Side-chain changes in a nanobody against a bacterial response regulator

The target was a response regulator transcription factor from Sutterella wadsworthensis, or possibly one domain of it. The site comprised a helix bearing both small hydrophobic and acidic side chains, a neighbouring strand, and nearby loop and helix residues. The binder was a 117-residue nanobody. Every structure here is a computed model, and every binding outcome is a prediction drawn from such models.

Target sequence: MTAKPLIRIVDDDEALTASSAMLLEAMGWDVAVWHSGGAFLDEADLMRPGCLVLDVRMPGLTGLDVQAELERRGSNLPILFLSAHGSHSDGCACHAPRRSRLSRKTR

Starting nanobody: QVQLQESGGGLVQPGGSLRLSCAASGSTSNIFVMGWYRQAPGKQRELVAAIARSGGTIYADSVKGRFTISRDNAKNTVYLQMNSLKPEDTAVYYCTALARGAVGGYWGQGTQVTVSS

Numbering runs sequentially along each chain, without an antibody scheme. At the start, the nanobody covered target A18 and M22 on the helix, while its CDR3 backbone hydrogen-bonded to target V31 and V33 on the strand. This design served as the first lead, and all changes were made in the binder.

The first variant combined I58->V in CDR2 with L98->Y in CDR3. I58 had rested against target S19, and L98 against target A21 and M22. The variant scored below the starting design. The shorter valine only grazed S19, while the tyrosine met M22 and hydrogen-bonded to target E25 but left A21. The lost packing may have outweighed the new bond.

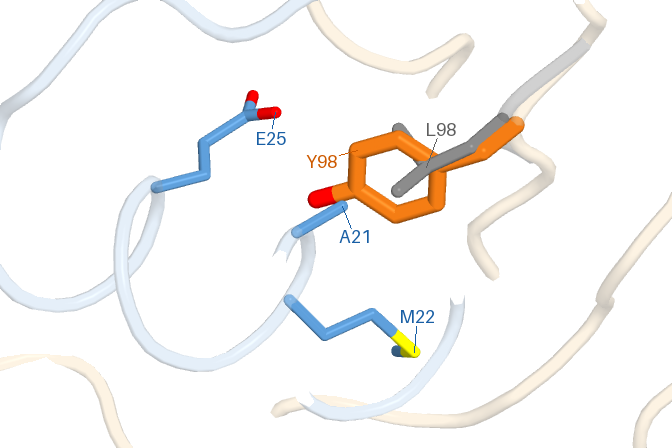
L98->Y is shown with target A21, M22 and E25, with the old side chain gray, the new one orange and target residues blue. In every panel, a dashed line is a polar contact in that particular model; a bond that most other predictions lack is treated as absent in the text.

Next came L98->K and R100->D, both in CDR3. The leucine had touched target A21 and M22, and the arginine had formed a salt bridge with target E43. The modelled interface improved, and both changes were carried into the current lead. K98 kept contact with A21, formed a salt bridge with target E25 and hydrogen-bonded to the backbone of target V31. D100 gave up E43 for a hydrogen bond to target H35. Lysine plausibly suited this spot because its hydrocarbon stem can lie against alanine while its charged tip reaches polar partners, although the gain belonged to the pair.

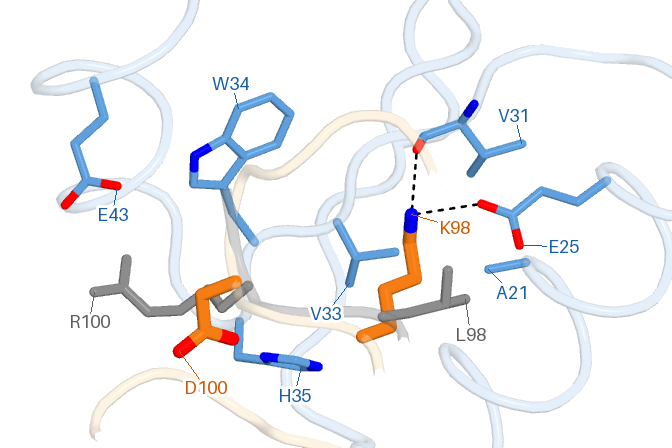
L98->K and R100->D are shown with target A21, E25, V31, H35 and E43.

R53->I in CDR2 was then paired with D100->W. R53 had lain against target E14 in a salt bridge, and D100 had bonded to target H35. The predicted effect was strongly negative. Isoleucine hardly reached E14, whereas tryptophan spread across target E14, T17, V33, W34 and H35. Broad new contact apparently could not make up for losing two polar interactions.

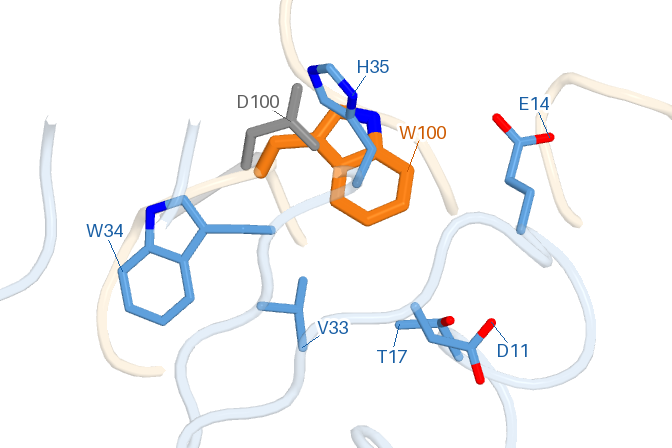
D100->W is shown with target E14, T17, V33, W34 and H35.

Another variant carried K98->L and G104->D in CDR3. The lysine had engaged target A21, E25 and V31, which left it more involved than the glycine, which only brushed target E25 and V31. This design was far inferior by the score, and its placement was too uncertain to read contacts from. Leucine had been accommodated in the starting design, so suspicion also fell on the aspartate, which could have been repelled by E25 once the lysine was gone.

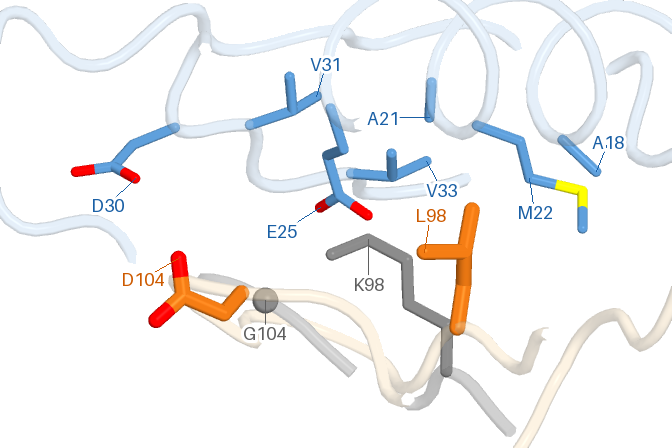
K98->L and G104->D are shown with target A21, E25, D30 and V31.

F32->H in CDR1 was tried with G101->F in CDR3. F32 had nestled against target A18, V33 and H35, and the backbone of G101 had hydrogen-bonded to that of target V33. The modelled interface deteriorated sharply, leaving no reliable binding arrangement. A smaller, more polar ring may have fitted that largely hydrophobic patch poorly, and bulk at 101 may have hindered the approach to the strand.

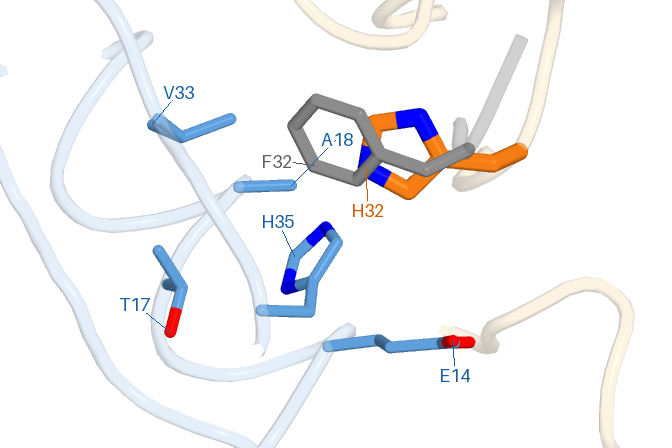
F32->H is shown with target A18, V33 and H35.

F32->H appeared again, now with K98->V, altering the ring over target A18, V33 and H35 and the lysine paired with target E25. The variant scored far below the current lead and could not be placed with confidence. Valine can form neither of the lysine's polar bonds, so the histidine's own cost remained unclear.

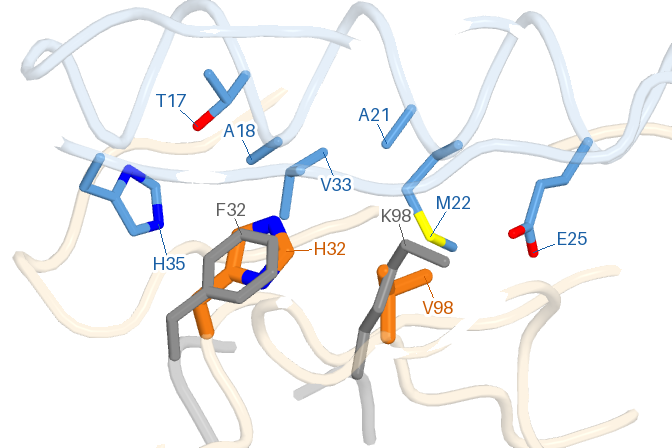
F32->H and K98->V are shown with target A18, A21, E25, V33 and H35.

The following variant joined N30->R in CDR1 to A52->V in CDR2. N30 had no consistent partner, and A52 touched target E14 and A15. By the score this design was superior, and it became the current lead with both changes. R30 formed a salt bridge with target E43, the partner that R100 had once held. V52 kept the alanine's neighbours, perhaps filling the space more snugly. The backbone bond from binder G104 to target V31, lost when K98 and D100 arrived, also returned, so several things could have contributed.

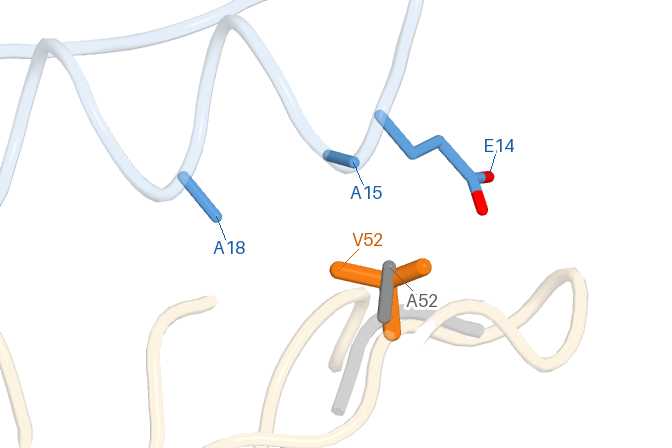
A52->V is shown with target E14, A15 and A18.

Two adjacent CDR2 residues were changed next, V52->R and R53->K. The valine had sat against target E14 and A15, and the arginine had paired with E14. The result fell far below the current lead in score. R52 touched target E14, A15 and A18 without forming a salt bridge, and K53 made no steady contact. Positive charge near E14 was seemingly insufficient without the right reach and geometry.

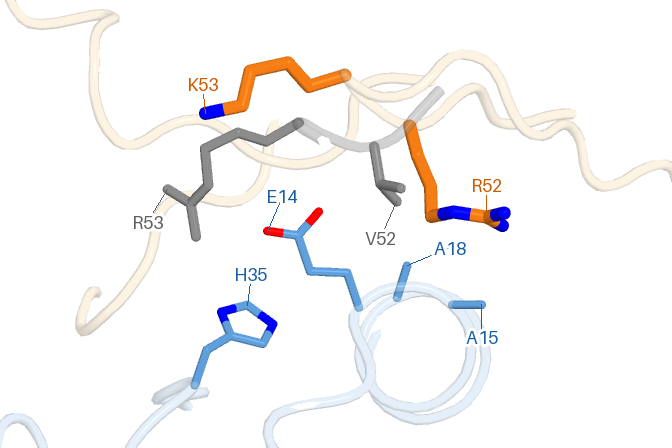
V52->R and R53->K are shown with target E14, A15, A18 and H35.

F32->M was combined with A50->P in CDR2. F32 had covered target A18, V33 and H35, while A50 had only skimmed target M22. The predicted effect was heavily negative, and no dependable complex emerged. Flexible methionine may have been a poor substitute for a flat ring, but proline, which lacks a backbone NH, could equally have disturbed the nanobody's own strand.

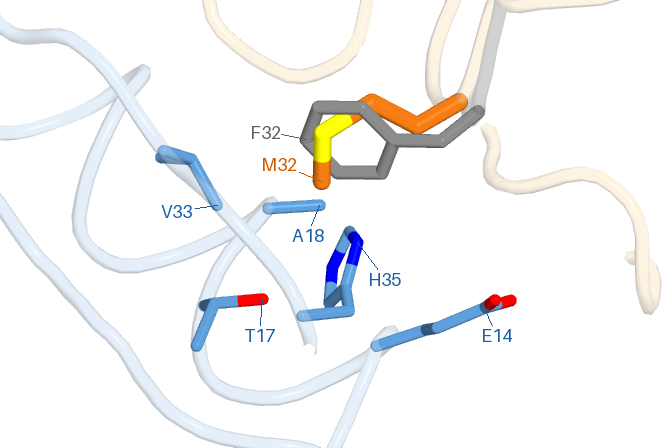
F32->M is shown with target A18, V33 and H35.

R30->N and V33->A both lay in the binder's CDR1. R30 had paired with target E43, and binder V33 had leaned on target A18. The modelled interface deteriorated. Asparagine found no lasting partner, and alanine made only faint contact with target A18 and M22. Since V52 was still present, it evidently could not offset the combined loss of a salt bridge and a hydrophobic contact.

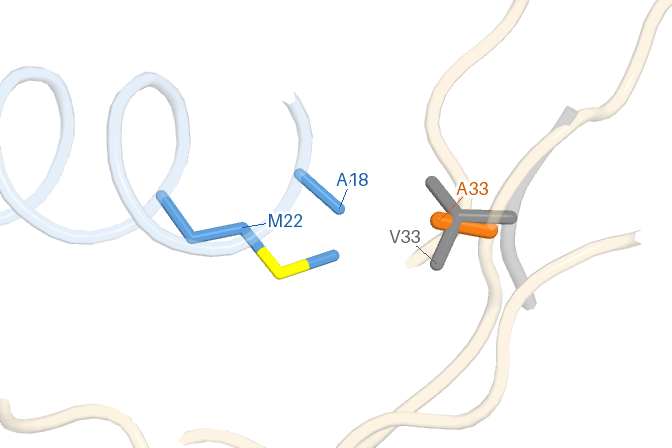
Binder V33->A is shown with target A18 and M22.

G101->Y and G104->N replaced two CDR3 glycines whose backbones had bonded to target V33 and V31, respectively. This variant was inferior by the score. Both backbone bonds survived, the tyrosine added contact with target W34, A39 and E43, and the asparagine hydrogen-bonded to target D30. However, the salt bridge from binder R30 to E43 disappeared. The strand pairing could therefore accommodate side chains, but the tyrosine may have displaced a more useful partner of E43.

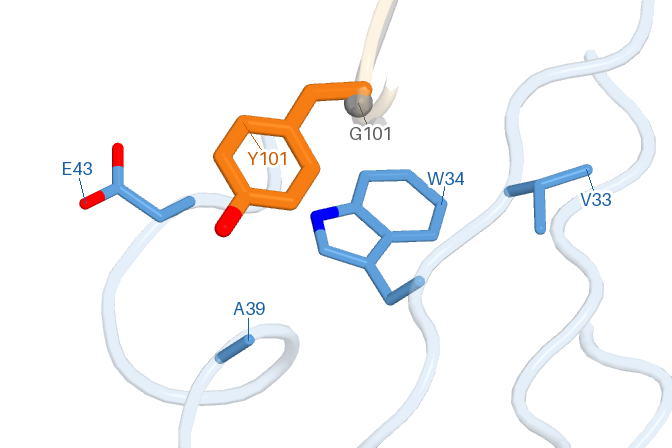
G101->Y is shown with target V33, W34, A39 and E43.

R53->V was then tested with A102->Y in CDR3. The arginine had been paired with target E14, and the alanine had lain at the fringe of target V31 and A32. The design scored below the current lead. Valine scarcely touched E14, and tyrosine engaged the strand no more than alanine had. The missing salt bridge was the likeliest cause.

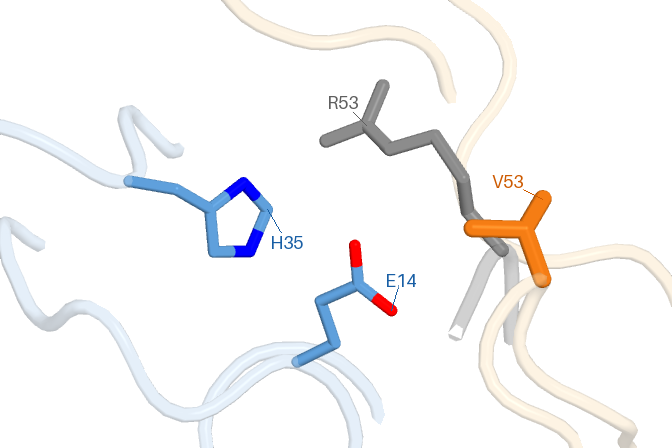
R53->V is shown with target E14 and H35.

R30->Y and R53->W put aromatic rings in place of the arginines paired with target E43 and E14. The predicted effect was large and negative. Y30 had no stable contact, and W53 only glanced off E14. Neutral rings cannot balance a glutamate's charge, and modest extra contact elsewhere, including with target M22, apparently did not compensate.

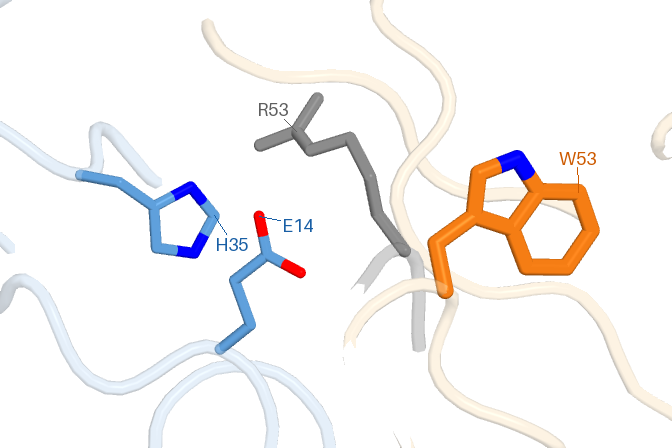
R53->W is shown with target E14 and H35.

Leucine was introduced twice, through F32->L and G101->L. The phenylalanine had contacted target A18, V33 and H35, and the glycine had backbone-bonded to target V33. The variant proved far inferior by the score. The nanobody adopted a different pose, with L32 against target L23, and L101 touching target S20 and L24 and backbone-bonded to S20. The shift suggested that the two original residues together helped set its orientation.

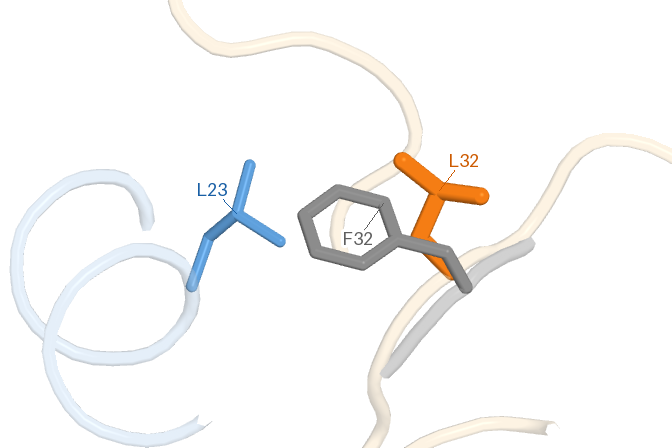
F32->L is shown with target L23, with the old binder laid onto the new pose.

R53->Y and G101->I replaced the salt-bridge partner of target E14 and the glycine bonded to target V33. The modelled interface deteriorated severely, and no trustworthy placement remained. Tyrosine could not supply the charge, and the branched isoleucine may have crowded the strand, though neither effect could be seen directly.

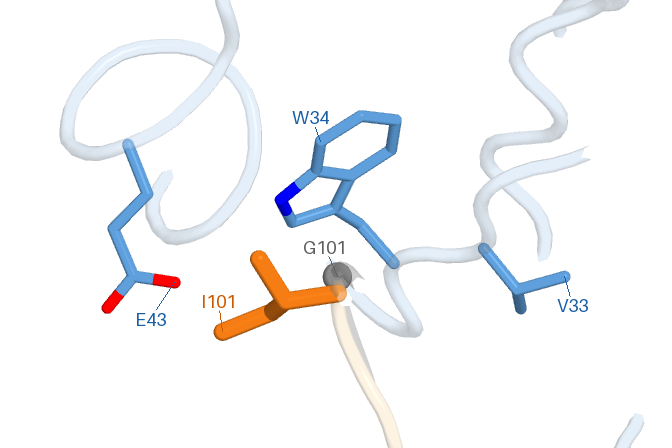
G101->I is shown with target V33, W34 and E43.

R30->T was paired with D100->G, changing the residues bonded to target E43 and H35. The predicted effect was negative. Threonine had no regular partner, glycine barely reached target V33, and the backbone bond from binder G104 to target V31 was lost as well. Fewer polar interactions, and perhaps a looser CDR3, probably accounted for the decline.

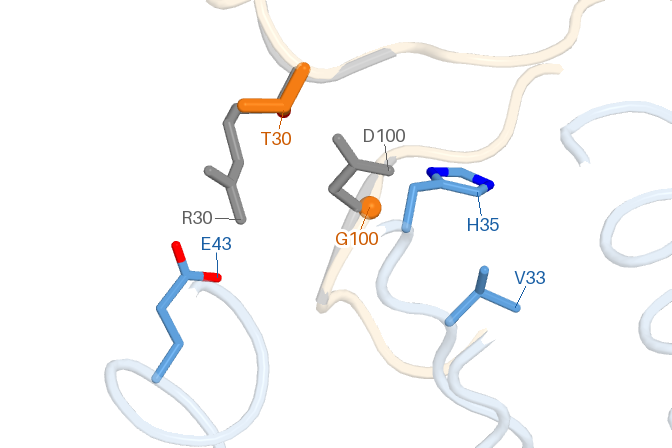
D100->G and R30->T are shown with target V33, H35 and E43.

The best design overall therefore carried N30->R, A52->V, L98->K and R100->D. It scored far above the starting nanobody, and its interface was predicted with confidence.

Final nanobody: QVQLQESGGGLVQPGGSLRLSCAASGSTSRIFVMGWYRQAPGKQRELVAAIVRSGGTIYADSVKGRFTISRDNAKNTVYLQMNSLKPEDTAVYYCTAKADGAVGGYWGQGTQVTVSS

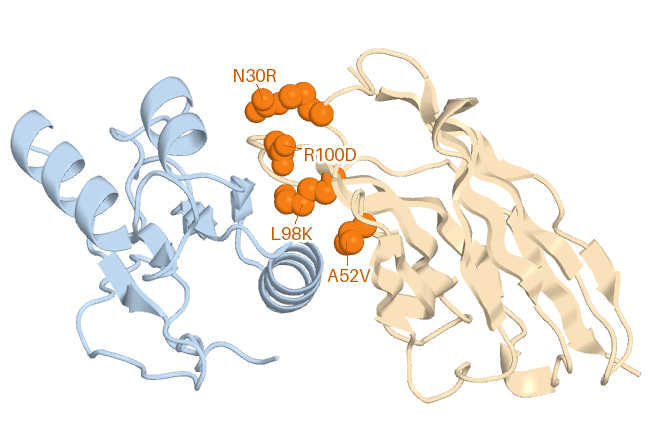
The whole final complex is shown with the target pale blue, the binder pale orange and the side chains that differ from the start as orange spheres.

For this target, the predictions favored a hydrophobic centre bordered by well-placed charges. Binder R30, R53 and K98 paired with target E43, E14 and E25, respectively, while binder D100 hydrogen-bonded to target H35. In the centre, the models preferred phenylalanine at binder position 32, over target A18, V33 and H35, with compact valines at binder positions 33 and 52 against the helix. Binder L47 and I58 added contact with target M22 and S19, and glycines at binder positions 101 and 104 bonded to the strand's backbone.

Because changes always came in pairs, these preferences remained inferences. The predictions argued against replacing F32, removing the salt bridges, substituting even lysine for R53, or adding bulk at position 101. Large side chains that gained contact while a polar interaction was lost repeatedly scored below the lead.